Designing a minibinder against a Paenibacillus phage ABA sandwich protein

A tryptophan, with its broad aromatic ring, is the most distinctive residue of this site on the target, a phage ABA sandwich domain-containing protein from Paenibacillus. It sits in a helix, while much of the remaining site consists of loops that mix hydrophobic, polar and charged side chains.

The target sequence is: MTQVKDKTDQQLNRALAELMGYSVTAKKGYWLKNPDGTIIADPFSRSTEEIAWTWAPDYCTDPAASLEVQAKALELNYKAYIDHLDEFVNTDELAICSEPSYRAIASLLLASPRERAEAAYVTLQGEK

The starting binder, 69 residues in three helices, is: YSDEESKELEKEYLAILGGMTPEERSEFRRIRIQLAKERGYKEAETFEEGKEFLRKLRKAYLEIVKKRQ

Folding the sequences together gives this model.
Amino acid sequence: MTQVKDKTDQQLNRALAELMGYSVTAKKGYWLKNPDGTIIADPFSRSTEEIAWTWAPDYCTDPAASLEVQAKALELNYKAYIDHLDEFVNTDELAICSEPSYRAIASLLLASPRERAEAAYVTLQGEK
Amino acid sequence: YSDEESKELEKEYLAILGGMTPEERSEFRRIRIQLAKERGYKEAETFEEGKEFLRKLRKAYLEIVKKRQ
């Protein structure tokens, strides 16, 4: 899945935020809208959507945010998410052994926020 | 306030973001959300209100970058 690895953190964060239900509303300016419908109208107007998206969760860097998209992806398709995460965590290794070891499981639990975000994106997109 | 004033505020905001690492921006985002929440997520009605918010953001930025030591 080389396409997701080519995304910048900003691009991936926005893509995931959209999949999680965030959007940008355009009234007097561009403001980020939470999935529950609450608008984050900061104290100044924004001229572009790109600025509004800087207020979305930083899935690629913030461990807590990365765990939120992990949870959503696991809920949707835990087998796909785990397969994708393993692929990203062990990119330069051979394919997963037929039987996971405690060491392999530990490596998945130690995945970086960026790796979680990548695997979650591919899973939530509905790919594999 | 005017389109020109809005662009000035946004330019300052983007300059603050540009001065940080990804990890610093992530911490900064949490602070920004808290500050906006304290204002009830209201937009600034005047340019002075927008400048005051940016002053608070710049203050938070300075605290974050001090950790670099």

Every structure and outcome here is computed rather than measured, with each effect inferred by comparing predicted interfaces. Each round tests one replacement in the binder against the working design, the best version up to that point.

1. Q: What happens when Phe53, in the binder's third helix, changes to Trp?
A: The variant is predicted to bind far worse and is set aside. Phe53 rests against the target's Pro43, Phe44 and Trp55, whereas with Trp the binder cannot be placed reliably. The larger double ring probably does not fit among those three residues.

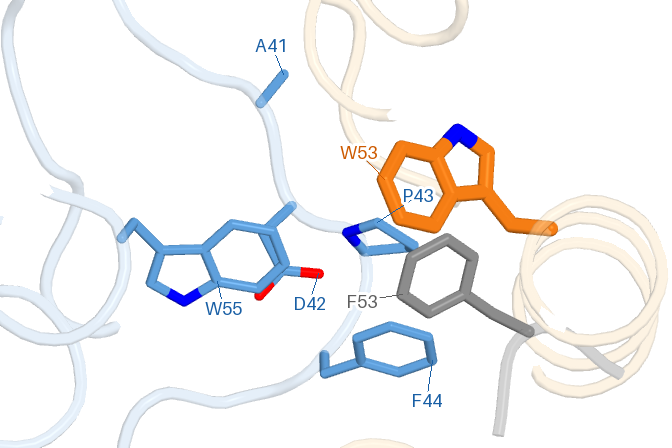
Phe53 to Trp, with the old side chain in gray, the new one in orange, and target residues including Pro43, Phe44 and Trp55 in blue. Only one of the repeated predictions is pictured each time, with dashes for its possible hydrogen bonds; the text goes by what most predictions agree on, which may be fewer bonds.

2. Q: How does Ala44 to Asn, in a binder loop, fare?
A: The calculation strongly disfavors it, so Ala stays. The alanine's methyl group lies against the target's Pro43, and with Asn no dependable bound arrangement emerges. A larger, polar amide may be hard to accommodate against the nonpolar proline ring.

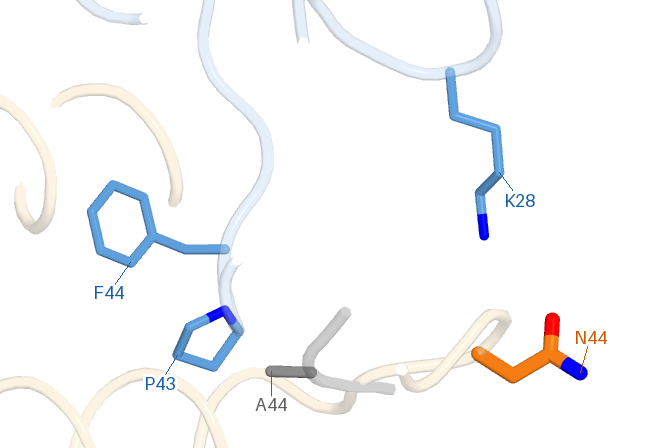
Ala44 to Asn, laid onto the earlier design's pose, with target Lys28, Pro43 and Phe44.

3. Q: What about Glu43 to His in the same loop?
A: Predicted binding is about the same, and Glu is retained. Glu43 forms a salt bridge with the target's Lys28 and leans on its Trp31. His keeps only the Trp31 contact, while binder Tyr1 gains one with target Arg46. The salt bridge appears dispensable.

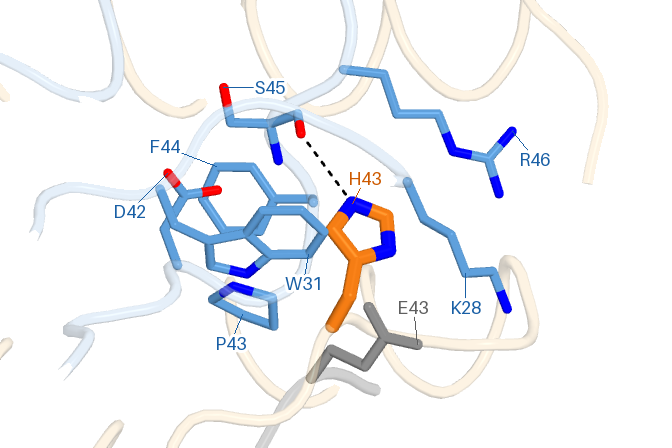
Glu43 to His, with target residues including Lys28, Trp31 and Arg46.

4. Q: What does Ser26 to Val do in the binder's second helix?
A: It is expected to help, and it enters the working design. Ser touches the target's Asp58 and Thr61, and Val reaches Asp62 as well. Binder Tyr1 also picks up target Arg46. Although the patch facing Val is polar, the branched side chain plausibly covers it more fully.

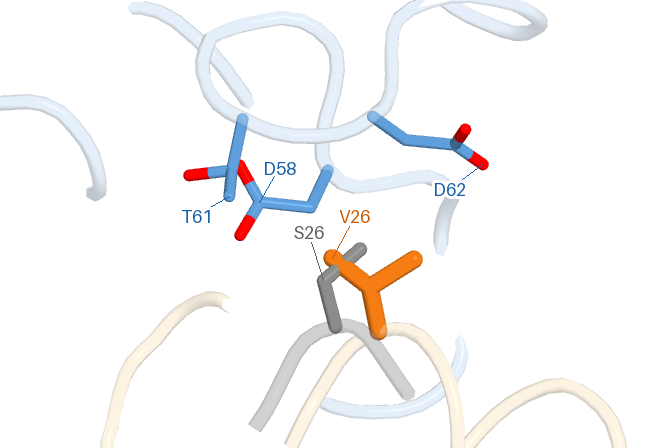
Ser26 to Val beside target Asp58, Thr61 and Asp62.

5. Q: What follows from Tyr1 to Met at the binder's N-terminus?
A: The result is a far better predicted binder, which becomes the working design. Tyr hydrogen-bonds to the backbone of target Pro43 and lies against target Arg46, while Met only grazes Pro43. Elsewhere, binder Ser6 and Ala44 gain contacts with target Ser45 and Pro43 respectively, and binder Tyr13 gains a hydrogen bond to target Trp55. Binder Glu10 and Phe53 lose contacts with target Phe44 and Trp55. Met's own contacts do not explain the gain, which may reflect a resettling of the interface.

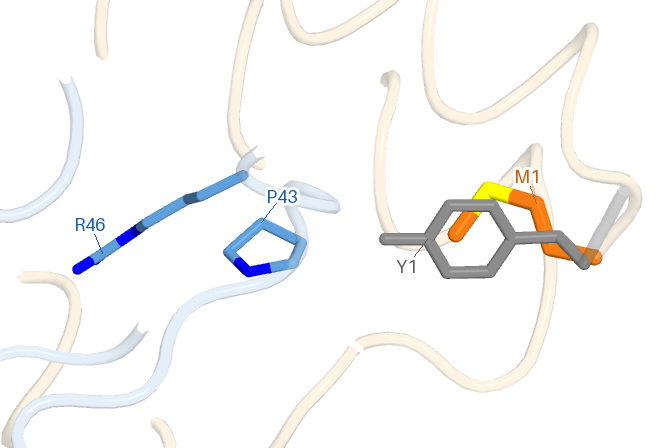
Tyr1 to Met, with target Pro43 and Arg46.

6. Q: How does the binder's second helix take Ala36 to Trp?
A: This is expected to hurt greatly and is dropped. Ala36 sits directly against the target's Trp55, and the variant has no trustworthy docked position. There is likely room here for a methyl group but not for another indole ring.

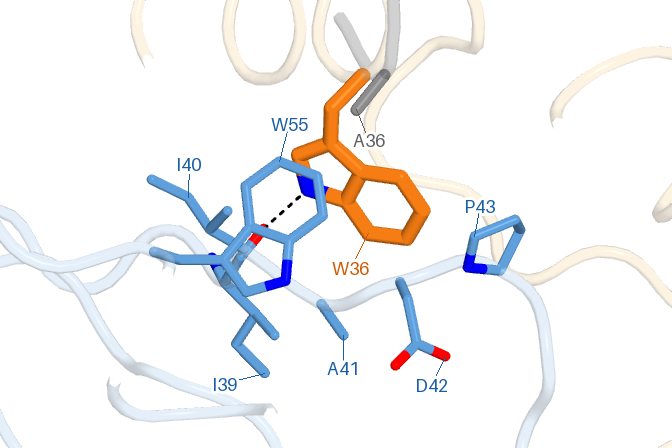
Ala36 to Trp, with target residues including Ile40, Pro43 and Trp55.

7. Q: What is the effect of Glu43 to Trp in the binder loop?
A: The calculation has no real preference, so Glu remains. In the working design Glu43 now touches only the target's Trp31, while Trp also meets its Lys28 and Pro43. As with His, altered contacts at this position seem to count for little.

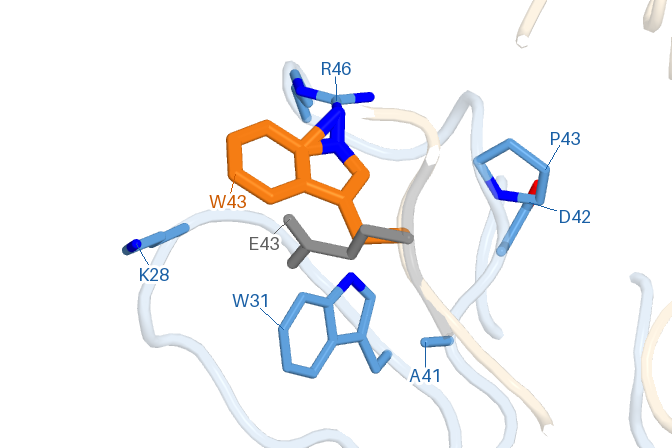
Glu43 to Trp, with target residues including Lys28, Trp31 and Pro43.

8. Q: What comes of Arg29 to Val in the binder's second helix?
A: It makes a far poorer predicted binder, and Arg is kept. Arg29 hydrogen-bonds to the backbone of the target's Trp55 and Ala56, and lies along both and Pro57. With Val, the binder's placement becomes uncertain. A short hydrocarbon side chain cannot donate those bonds, which probably accounts for part of the loss.

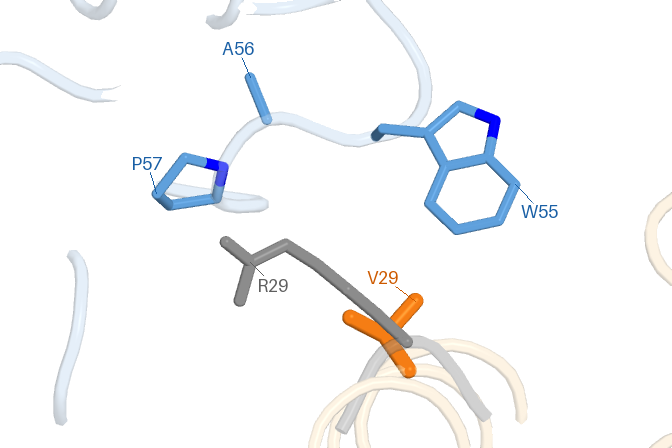
Arg29 to Val, with target Trp55, Ala56 and Pro57.

9. Q: And Ile33 to Leu, one turn along that helix?
A: The calculation favors it, and Leu is carried forward. Both isomers press against the target's Trp55. Elsewhere, binder Glu10 regains target Phe44 and binder Ser6 leaves target Ser45. The contacts give no clear cause, but Leu, branching farther from the backbone, may suit the helix or the ring better.

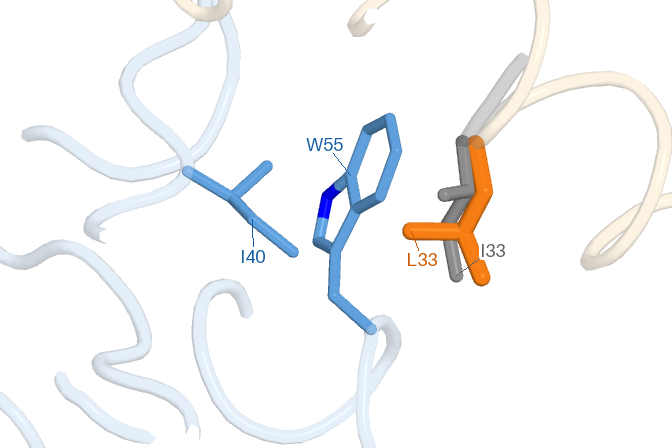
Ile33 to Leu, with target Ile40 and Trp55.

10. Q: How does Tyr41 to Asn, in the loop after that helix, turn out?
A: The variant is predicted to bind worse and is not adopted. Tyr41 covers the target's Thr38 and Ile40, whereas Asn only brushes its Ile39, Ile40 and Ala41. Binder Leu33 gains a contact with target Ile40, but that apparently cannot replace the broad surface of the tyrosine ring.

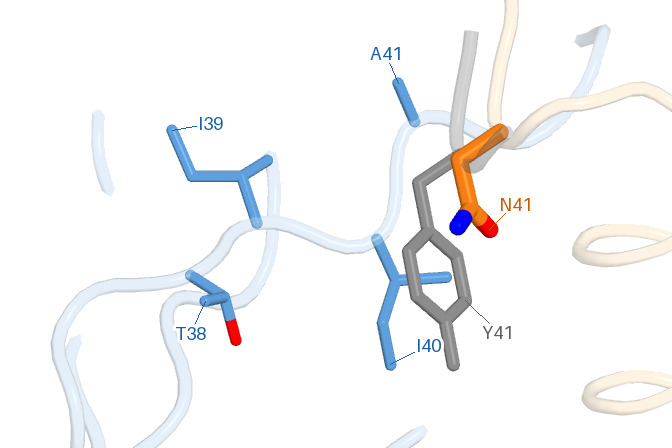
Tyr41 to Asn, with target Thr38, Ile39, Ile40 and Ala41.

11. Q: Back in the binder's second helix, what does Arg29 to Ser do?
A: It is expected to hurt, so Arg again stays. Ser makes no lasting contact with the target, giving up the hydrogen bonds and packing along target Trp55 to Pro57. Together with Val, this suggests that the position needs reach, and that polarity alone is not enough.

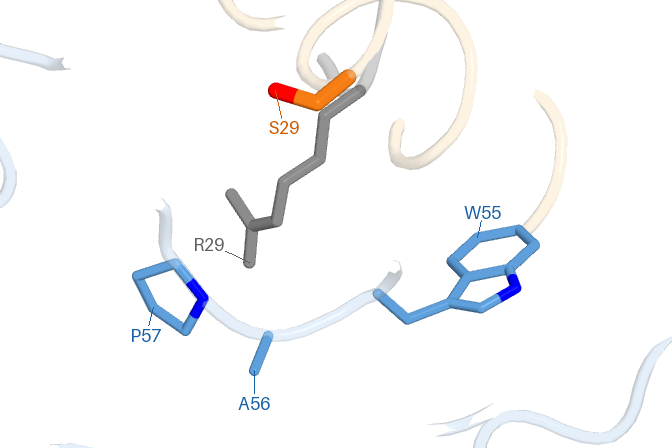
Arg29 to Ser, with target Trp55, Ala56 and Pro57.

12. Q: What happens with Ser6 to Thr in the binder's first helix?
A: Predicted binding hardly moves, and the working design keeps Ser. Ser6 skims the target's Pro43 and Arg46, while Thr settles against Arg46. The extra methyl group gives a firmer contact but no evident benefit.

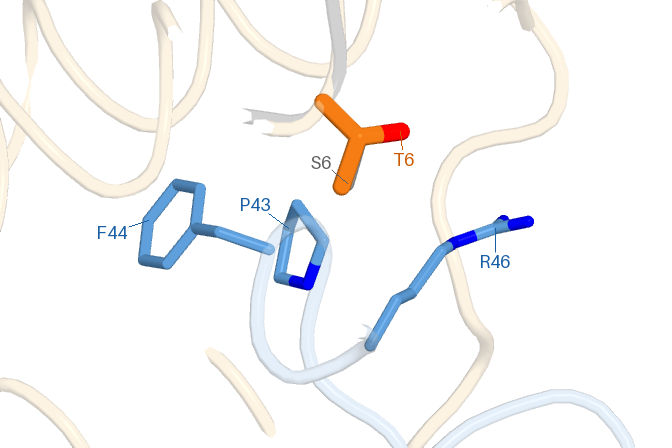
Ser6 to Thr, with target Pro43, Phe44 and Arg46.

13. Q: What does the calculation make of Arg32 to Gly in the binder's second helix?
A: It is heavily disfavored and discarded. Arg32 hydrogen-bonds to the backbone of target Thr54 and lies against target Trp55, which Gly scarcely reaches. Binder Ala36 also loses that tryptophan, although binder Tyr13 gains packing on it. Removing the side chain probably costs an anchor, and glycine may loosen the helix too.

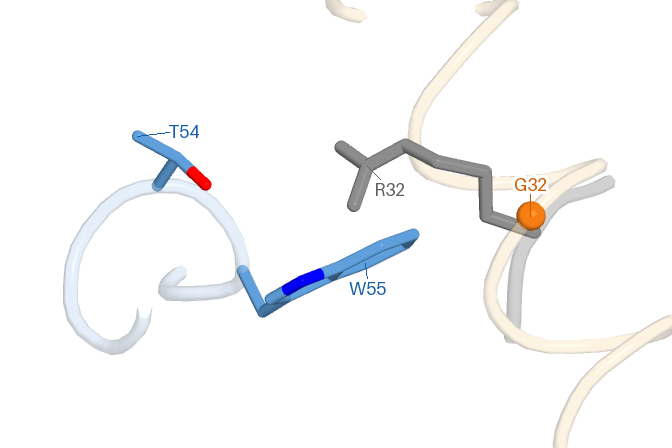
Arg32 to Gly, with target Thr54 and Trp55.

14. Q: How does Tyr13 to Trp fare in the binder's first helix?
A: This variant is predicted to bind far worse, so Tyr remains. Tyr13 fits against the target's Phe44 and Ile51 and hydrogen-bonds to its Thr54, but Trp keeps only Phe44. Binder Glu10 also loses its bonds to the backbone of target Arg46 and Ser47. The bulkier ring, lacking the hydroxyl, seems to displace the helix.

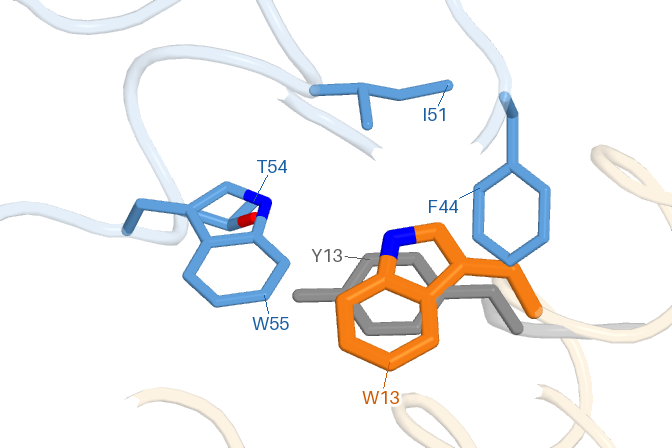
Tyr13 to Trp, with target Phe44, Ile51, Thr54 and Trp55.

15. Q: What about Met1 to Asp at the binder's N-terminus?
A: The replacement is expected to hurt badly and is left behind. Met now lightly touches target Arg46, while Asp has no stable partner. Binder Asp3 forms a salt bridge with Arg46, and binder Glu10 trades target Phe44 and its bonds to the target backbone for contacts with target Thr48. The added negative charge may shift the first helix, though this is an indirect inference.

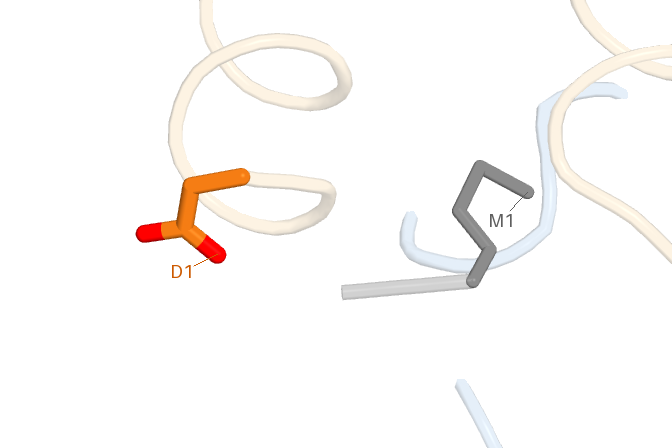
Met1 to Asp, with the old binder laid onto the new pose and no target residue near enough to draw.

16. Q: What results from Tyr13 to Asp in the binder's first helix?
A: A far poorer predicted binder results, and Tyr stays. Asp still touches target Phe44 and forms a salt bridge with target Arg46, but loses the target's Ile51 and Thr54. Binder Leu17 also leaves Thr54, and binder Arg32 comes near the like charge of target Arg46. As with Trp, losing tyrosine's combined packing and hydrogen bond is a likely cause.

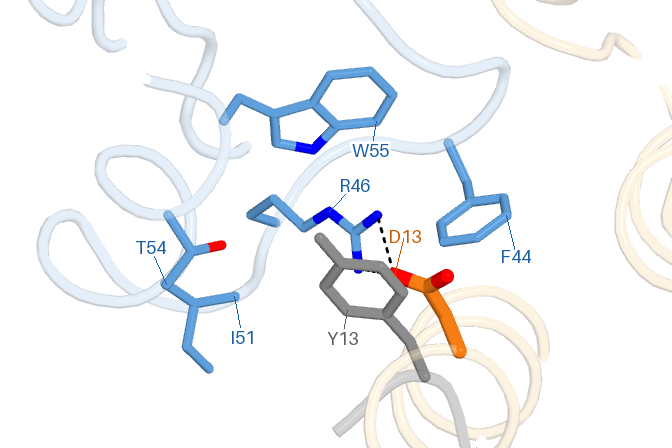
Tyr13 to Asp, with target residues including Phe44, Arg46, Ile51 and Thr54.

17. Q: What does Glu23 to Met do, early in the binder's second helix?
A: The prediction is essentially unchanged, so Glu is kept. Either side chain rests on the target's Thr61, which suggests that this contact does not depend on charge.

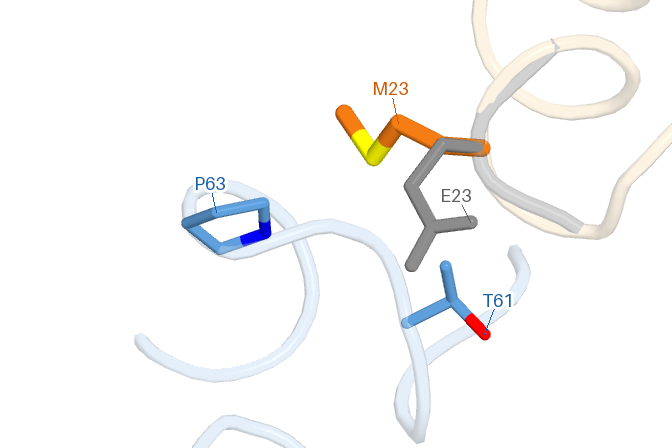
Glu23 to Met, with target Thr61 and Pro63.

18. Q: How does Ala36 to Leu, later in that helix, turn out?
A: It is strongly disfavored by the calculation and is not taken up. The contact between Ala and target Trp55 gives way to a complex that cannot be modelled with confidence. Leu is hydrophobic, like the Trp of round 6, so size is the probable problem for both.

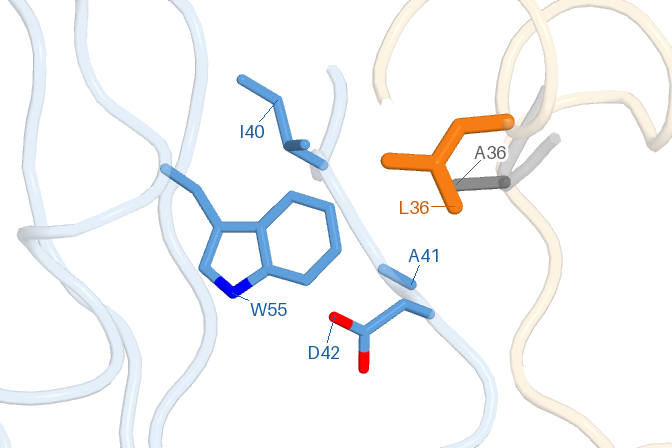
Ala36 to Leu, with target Ile40, Ala41, Asp42 and Trp55.

19. Q: What is the effect of Ser6 to Asp in the binder's first helix?
A: The variant is predicted to bind worse, and Ser remains. Where Ser only grazes the target's Pro43 and Arg46, Asp lies against Arg46 without forming a salt bridge. Binder Glu10 loses its hydrogen bond to that arginine's backbone. Since Thr makes a similar contact harmlessly, the charge or the lost bond may be responsible.

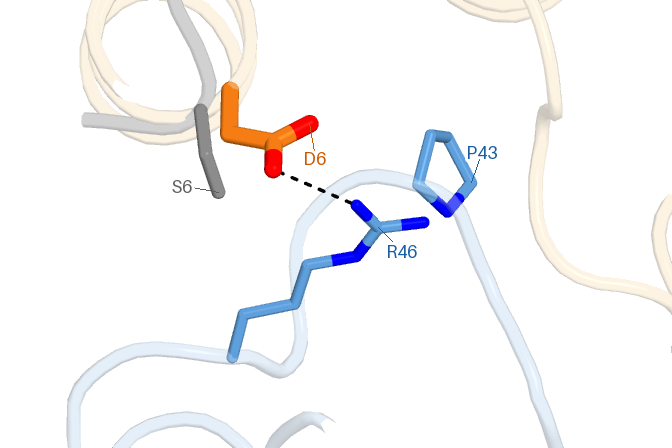
Ser6 to Asp, with target Pro43 and Arg46.

The best design overall is the working design from round 9. It carries Tyr1 to Met, Ser26 to Val and Ile33 to Leu, has a confidently modelled interface, and is predicted to bind far better than the start.

Its sequence is: MSDEESKELEKEYLAILGGMTPEERVEFRRIRLQLAKERGYKEAETFEEGKEFLRKLRKAYLEIVKKRQ

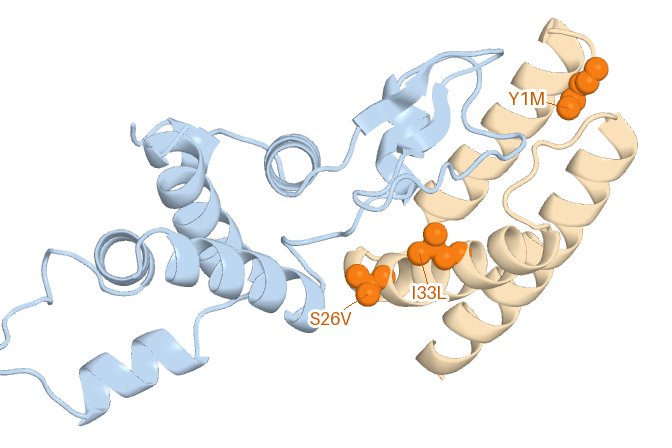
The whole final complex, with the target in pale blue, the binder in pale orange, and the side chains that differ from the start as orange spheres.

The predictions favor a binder that closely surrounds the target's Trp55. On the binder's second helix, that means long hydrogen-bond donors, Arg29 and Arg32, reaching the target backbone, with Leu33 and a small Ala36 against the ring. Around the target's Pro43, Phe44 and Ile51, they favor keeping binder Ala44 small and binder Phe53 and Tyr13 as single aromatic rings, the tyrosine also bonding to target Thr54. Binder Tyr41 supplies a broad ring against target Thr38 and Ile40.

Elsewhere on the binder, the calculation prefers Val to Ser at position 26, and Met to Tyr or Asp at position 1, even though Met makes little contact. Positions 23 and 43 tolerate the replacements tried, and position 6 accepts Thr. The predictions argue against extra bulk at binder positions 13, 36, 44 and 53, short side chains at 29, 32 and 41, and Asp at 1, 6 or 13, even when a new salt bridge comes with it.